An arginine, long and positively charged, projects from a helix of DivK, a polar-differentiation response regulator from Bacteroidota. Together with nearby hydrophobic side chains and loops, it formed the site for the nanobody examined here. Every structure and every effect on binding was a computational judgement drawn from a modelled interface, and none was measured.

Target sequence: MEYNWSEKNILIAEDVDVNYRFLEKILQDTGANILRVMDGKEAVDFCKKHDEVDLVLMDIQMPGMDGFEASKAIKSIRHDLPIIAQTAHAIEGGREKGLESGCDEYIVKPININKMYATIDKYFSPVA

Starting nanobody sequence: QVQLAESGGGLVQAGGSLRLSCAASGRTFRIYGEGWFRQAPGKERDFVAGIIVDDGDTYYADSVKGRFTITRDNYKNTLYLQMDSLKPEDTAVYYCKGMAIDPKRKTISDVWGQGTLVTVSS

Modelled complex:
Amino acid sequence: MEYNWSEKNILIAEDVDVNYRFLEKILQDTGANILRVMDGKEAVDFCKKHDEVDLVLMDIQMPGMDGFEASKAIKSIRHDLPIIAQTAHAIEGGREKGLESGCDEYIVKPININKMYATIDKYFSPVA
Amino acid sequence: QVQLAESGGGLVQAGGSLRLSCAASGRTFRIYGEGWFRQAPGKERDFVAGIIVDDGDTYYADSVKGRFTITRDNYKNTLYLQMDSLKPEDTAVYYCKGMAIDPKRKTISDVWGQGTLVTVSS
Repeated sequence: MEYNWSEKNILIAEDVDVNYRFLEKILQDTGANILRVMDGKEAVDFCKKHDEVDLVLMDIQMPGMDGFEASKAIKSIRHDLPIIAQTAHAIEGGREKGLESGCDEYIVKPININKMYATIDKYFSPVA
Repeated sequence: QVQLAESGGGLVQAGGSLRLSCAASGRTFRIYGEGWFRQAPGKERDFVAGIIVDDGDTYYADSVKGRFTITRDNYKNTLYLQMDSLKPEDTAVYYCKGMAIDPKRKTISDVWGQGTLVTVSS
């Protein structure tokens, strides 16, 4: 299924350039506008200054500010902003513990590209 | 299944050079990008350098810019890291990492090598 997100702004919090380039590449076909920050603090600061962000992809494994702490801080400013966490492994306590931090969804690596698209689209297409 | 094997580590004097290799083998996956990471004792694993296979774009951590060079031989499926002007703070276990695409499952996964030790003496 082809997605059209040309009016959407996706913020990607990712500190490793090769990982970012992959995400940018797989999202290019949707028409989404891609924005990047390189740590959790920058993600919080960006969301404070830019109300046009429609969704955040948050790499939990970034150094510095914990991605869960950043997600919670962003939600305190932008309650309705969807935040999708990317993680290398399932977290003890699972999805419920991550959701307490303000993340709306998890994508566990290895990333299934079609599932990632479908997960994002849930927040861009409120009624199918 | 892609497997990565590092080689070329060792002991070297400060100011010296080493070249690390990372050979990729296994059944056919497409490798989107590769990189080098390092972990000093008691520290987190840090990014060193990365390369996008198709376009050859390279990336470097600020701490190694101008001293390290990442290259890839796409025919041999081998990644290299040329390390010049080595410093004691470059002492670490160096890991190569590949981003492998499974086109049938439409998944991308990280594949890591076993690591090779680089020790830089003062």

Residues were numbered sequentially along each chain, not by an antibody scheme. In the starting model, the arginine, DivK R21, was surrounded by nanobody residues from CDR1 and CDR2. CDR3 covered target V18, N19 and F22 and ran alongside target P110 to I113. Each mutant was made from, and compared with, the reference: the best design up to that point, initially the starting nanobody.

## Mutant 1: Y32N

Y32N, in CDR1, was predicted to be strongly deleterious. The tyrosine had lain against target R21, F22 and K25 and hydrogen-bonded to the R21 backbone, whereas the mutant could not be docked with confidence. A small polar amide was probably a poor substitute for a ring covering this face of the helix.

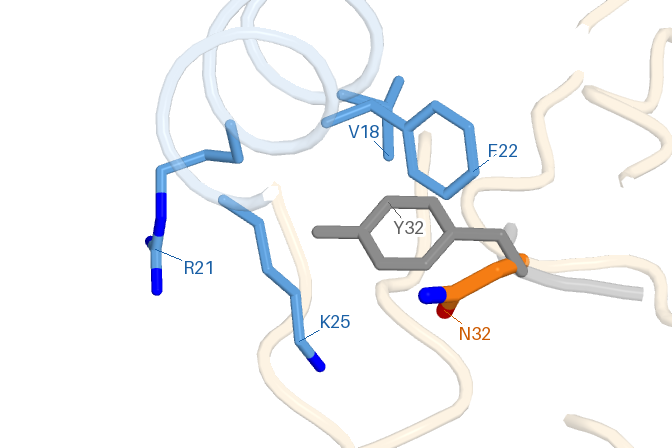
Y32N beside target V18, R21, F22 and K25, with the old side chain in gray, the new one in orange and target residues in blue. Throughout, dashed lines are the polar contacts of just the one model drawn; the discussion ignores those that don't recur across predictions.

## Mutant 2: I52V + A100V

I52V + A100V was predicted to be beneficial and became the reference. In CDR2, the shorter valine stayed against target R21 but gave up the isoleucine's contact with target V18. Position 100, in CDR3, made no consistent contact before or after. These contacts did not explain the gain, and neither mutation could be credited alone.

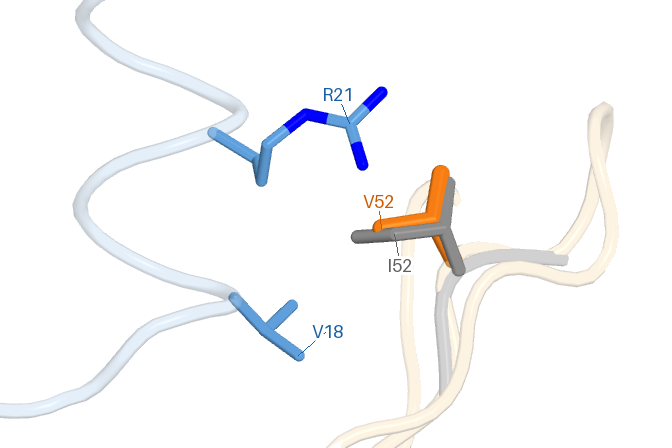
I52V near target V18 and R21.

## Mutant 3: I51F + K106N + D110S

The prediction for I51F + K106N + D110S was strongly deleterious. CDR2 position 51 still only grazed target V18. In CDR3, N106 kept the backbone hydrogen bond to target I113 and added a bond to target N114, but S110 lost the aspartate's salt bridge with target K109. Nanobody K97 also lost its hydrogen bond to target N19. These polar losses may have outweighed the gains.

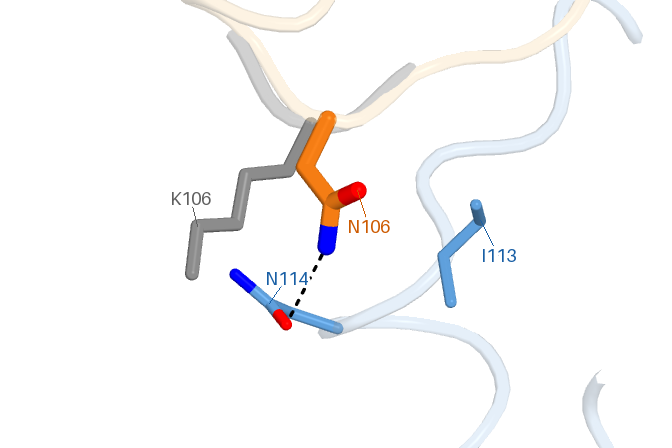
K106N beside target I113 and N114.

## Mutant 4: Y32F + I108A + S109R

Predicted to be beneficial, Y32F + I108A + S109R was carried forward. F32 retained the tyrosine's packing on target V18, R21, F22 and K25, suggesting that the ring mattered more than the lost hydrogen bond. In CDR3, A108 still touched target F22 and bonded to the backbone of target I111, while R109, like the serine, rested on target P110.

Nanobody I101 now reached target F22, perhaps using room freed by the alanine, although the polar links from nanobody K97 and D110 disappeared. The source of the gain was not isolated.

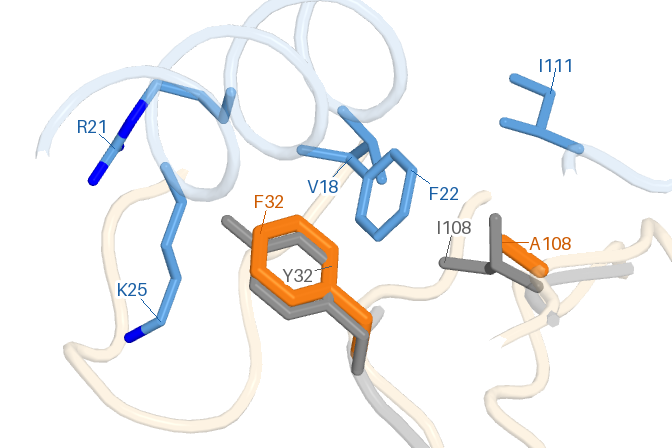
Y32F + I108A with target V18, R21, F22, K25 and I111.

## Mutant 5: Y59P + I101V

Y59P + I101V was predicted to be highly deleterious, and no reliable complex emerged. In CDR2, Y59 had packed against target D17 and R21 and hydrogen-bonded to the arginine; in CDR3, I101 had touched target F22. Proline offers neither an aromatic face nor a hydroxyl and can distort a strand, making it the likelier cause, though the shorter valine may have contributed.

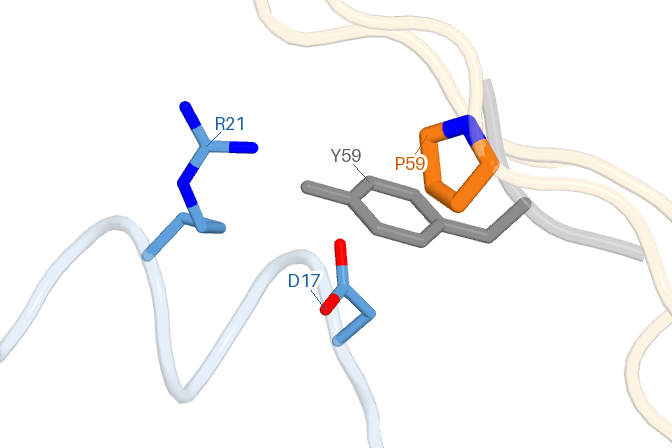
Y59P near target D17 and R21.

## Mutant 6: D55E + D110R

For D55E + D110R, the predicted effect was severely deleterious, with no dependable binding mode. D55, in CDR2, had formed a salt bridge with target R21, and glutamate kept the charge but lengthened its reach. D110 had only brushed target N19, yet an arginine there would bring positive charge near target K109. Altered geometry, repulsion or both could have been responsible.

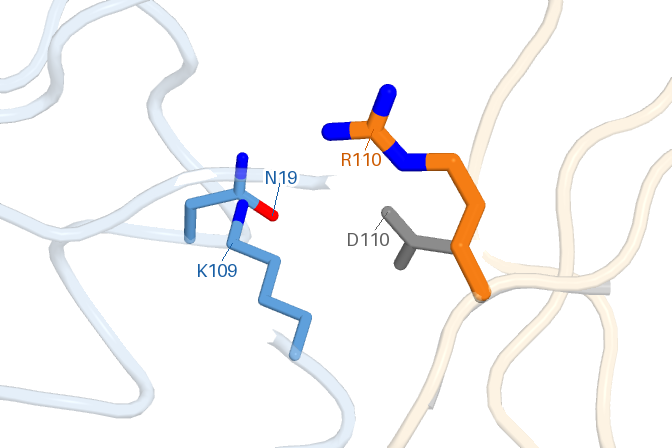
D110R overlaid on the reference pose, with target N19 and K109.

## Mutant 7: F32L + I101Y

F32L + I101Y was predicted to be strongly deleterious and left the nanobody's placement uncertain. Both original side chains had touched target F22, with F32 also covering target V18, R21 and K25. Leucine lacks that flat surface, and tyrosine might have crowded the space that isoleucine had filled.

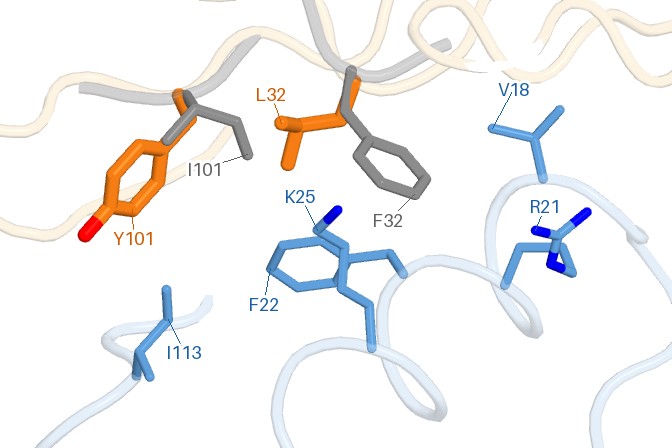
F32L + I101Y overlaid on the reference pose, with target V18, R21, F22, K25 and I113.

## Mutant 8: I51S

On its own, I51S was predicted to be deleterious. Both side chains made only glancing contact with target V18, so the interface offered no explanation. The hydrophobic isoleucine may instead have supported CDR2 from within the nanobody.

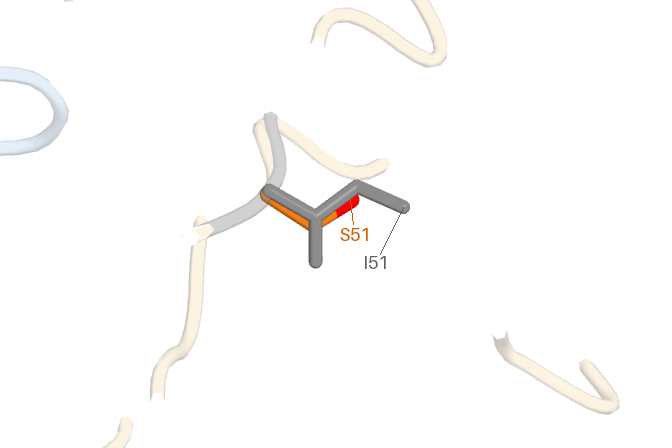
I51S, with no target residue near enough to be drawn.

## Mutant 9: K106R

K106R was predicted to be neutral and was not retained. The arginine preserved the packing and backbone hydrogen bond with target I113, and additionally touched and hydrogen-bonded to target N114. An extra bond at this edge apparently added little, perhaps because water could satisfy the same groups.

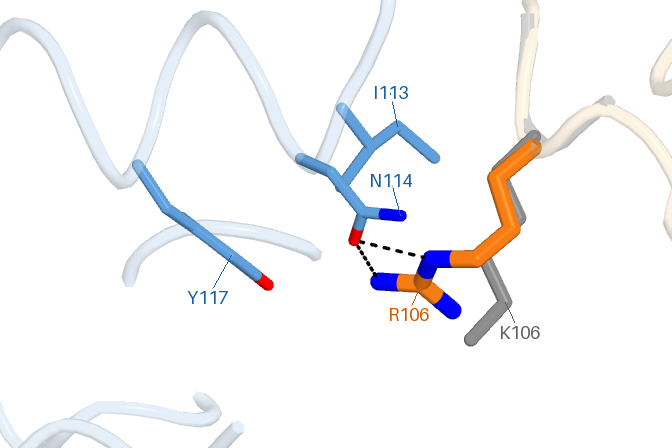
K106R with target I113, N114 and Y117.

## Mutant 10: M99W

M99W, in CDR3, was predicted to be beneficial and gave a new reference. Methionine had packed on target N19 and F22; tryptophan kept these contacts, reached target V18 and hydrogen-bonded to N19. Its broad ring and donor nitrogen plausibly suited this mixed hydrophobic and polar patch.

Around it, nanobody K97 regained its bond to target N19, framework F47 met target V16 and nanobody Y59 met target V18. Nanobody F32 left target V18, and nanobody T107 left target N112.

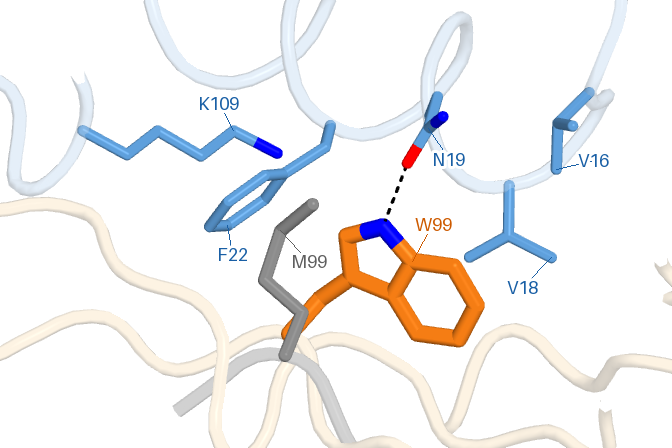
M99W among target V16, V18, N19, F22 and K109.

## Mutant 11: D55A + K97T + I101L

The combination D55A + K97T + I101L was predicted to be strongly deleterious. Alanine removed the salt bridge to target R21. Threonine, in CDR3, relieved the lysine's closeness to like-charged target K109 but lost its bond to target N19. L101 still touched target F22, while nanobody W99 exchanged target V18 for K109 and I111. Losing the polar anchors may have let the interface slip.

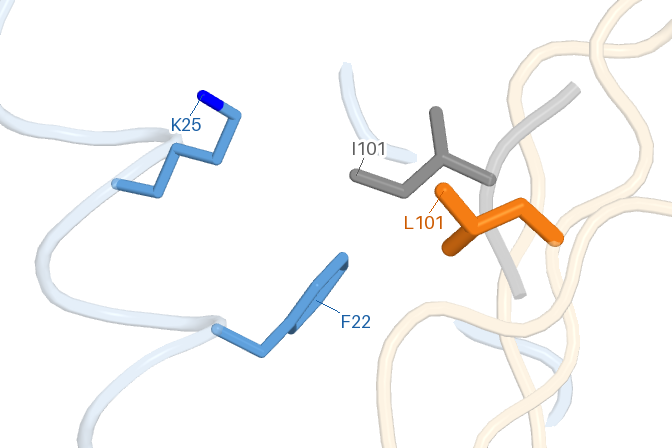
I101L beside target F22 and K25.

## Mutant 12: V52S

The single mutation V52S was predicted to be severely deleterious. Valine had rested against target R21, whereas the serine mutant found no convincing orientation. As isoleucine had also been accommodated here, the position seemed to need a hydrophobic surface against the arginine's side chain.

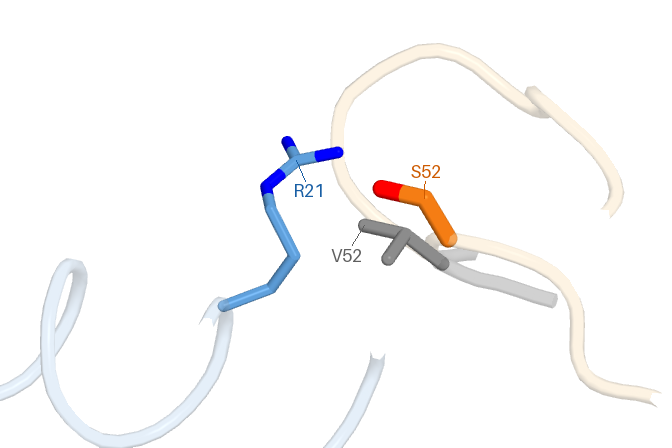
V52S overlaid on the reference pose, beside target R21.

## Mutant 13: F32N

F32N was predicted to be deleterious. Asparagine still touched target F22 but lost the ring's packing on target R21 and K25, and nanobody K97 lost its bond to target N19. A new salt bridge between nanobody D54 and target K25 evidently did not compensate. The penalty was milder than for Y32N, possibly because the rest of the interface had since improved.

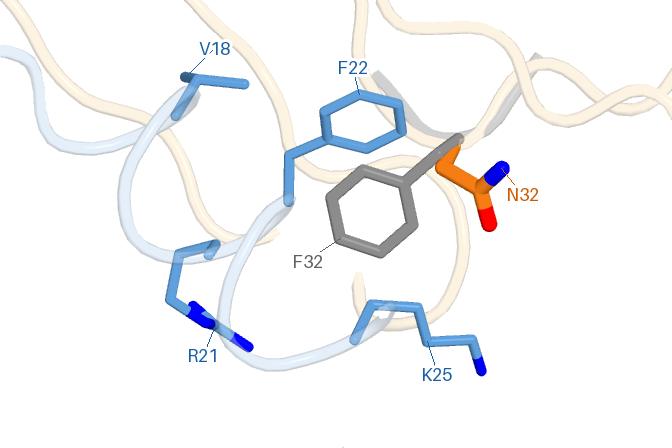
F32N with target V18, R21, F22 and K25.

## Mutant 14: F32Y + Y59E + K106Y

A strongly deleterious effect was predicted for F32Y + Y59E + K106Y. Y32 packed much as phenylalanine had, and Y106 kept the backbone bond to target I113 while touching I113 and N114. E59, however, lost the tyrosine's contacts with target V18 and R21. Although it hydrogen-bonded to the backbone of target D17, it sat close to that residue's negative charge. This made Y59E the most plausible cause, though it was not tested alone.

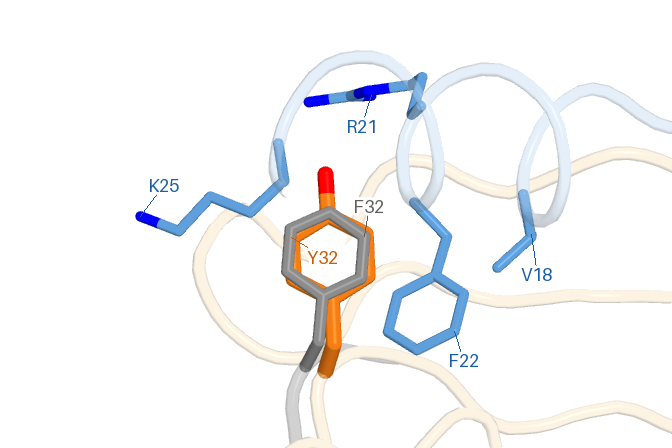
F32Y with target V18, R21, F22 and K25.

## Mutant 15: V52Q + V100D

V52Q + V100D was predicted to be highly deleterious, yielding no trustworthy complex. V52 had packed on target R21, and V100 had just skimmed target F22. A polar residue at 52 echoed V52S, but the new charge near the hydrophobic F22 might also have been unfavorable.

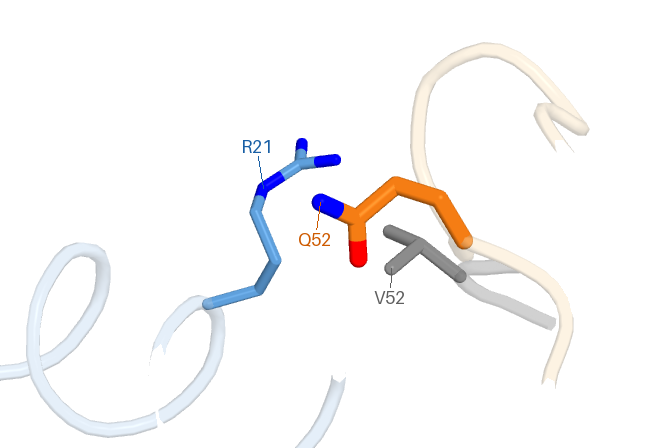
V52Q overlaid on the reference pose, next to target R21.

## Mutant 16: I51L + R109K

I51L + R109K was predicted to be neutral, leaving the reference unchanged. L51 remained at the fringe of target V18, and the nanobody's new lysine lay on target P110 as the arginine had. Both mutations preserved side-chain character, which probably explained their tolerance.

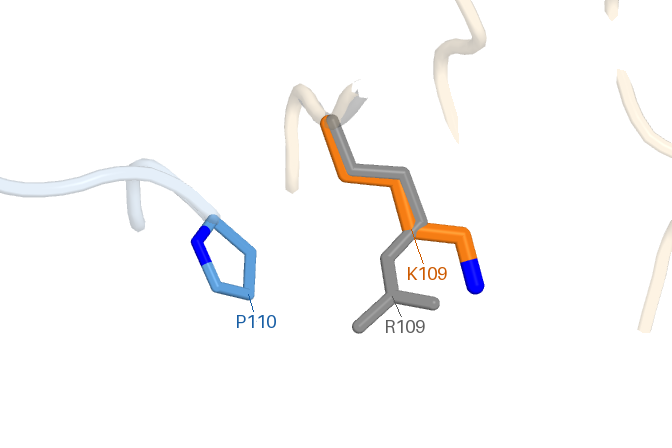
R109K against target P110.

## The resulting design and the site's preferences

The best design overall was mutant 10, carrying Y32F + I52V + M99W + A100V + I108A + S109R. Its interface was modelled with confidence, and it was predicted to be a large improvement on the start.

Final nanobody sequence: QVQLAESGGGLVQAGGSLRLSCAASGRTFRIFGEGWFRQAPGKERDFVAGIVVDDGDTYYADSVKGRFTITRDNYKNTLYLQMDSLKPEDTAVYYCKGWVIDPKRKTARDVWGQGTLVTVSS

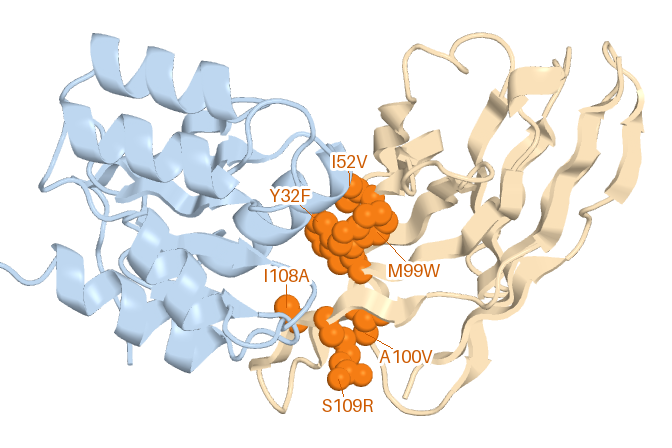
The final complex, with DivK in pale blue, the nanobody in pale orange and side chains differing from the start as orange spheres.

The predictions favored enclosing target R21 with both charge and hydrophobic surface: nanobody aspartates at 55 and 57, a compact aliphatic residue at 52, tyrosine at 59 and an aromatic ring at 32 that also covered target F22 and K25. Over target V18, N19 and F22, they favored tryptophan at nanobody position 99, flanked in the final model by K97 bonding to N19 and by I101 and A108 against F22. Nanobody positions 106 and 108 held target I113 and I111 through backbone hydrogen bonds, and either lysine or arginine was tolerated at nanobody 106 and 109.

The predictions argued against polar residues at nanobody positions 51 and 52 and against losing the ring at 32. Less certainly, because the mutations came in combinations, they disfavored altering nanobody D55, Y59, K97 or D110, particularly where this placed an acid beside target D17 or further positive charge beside target K109.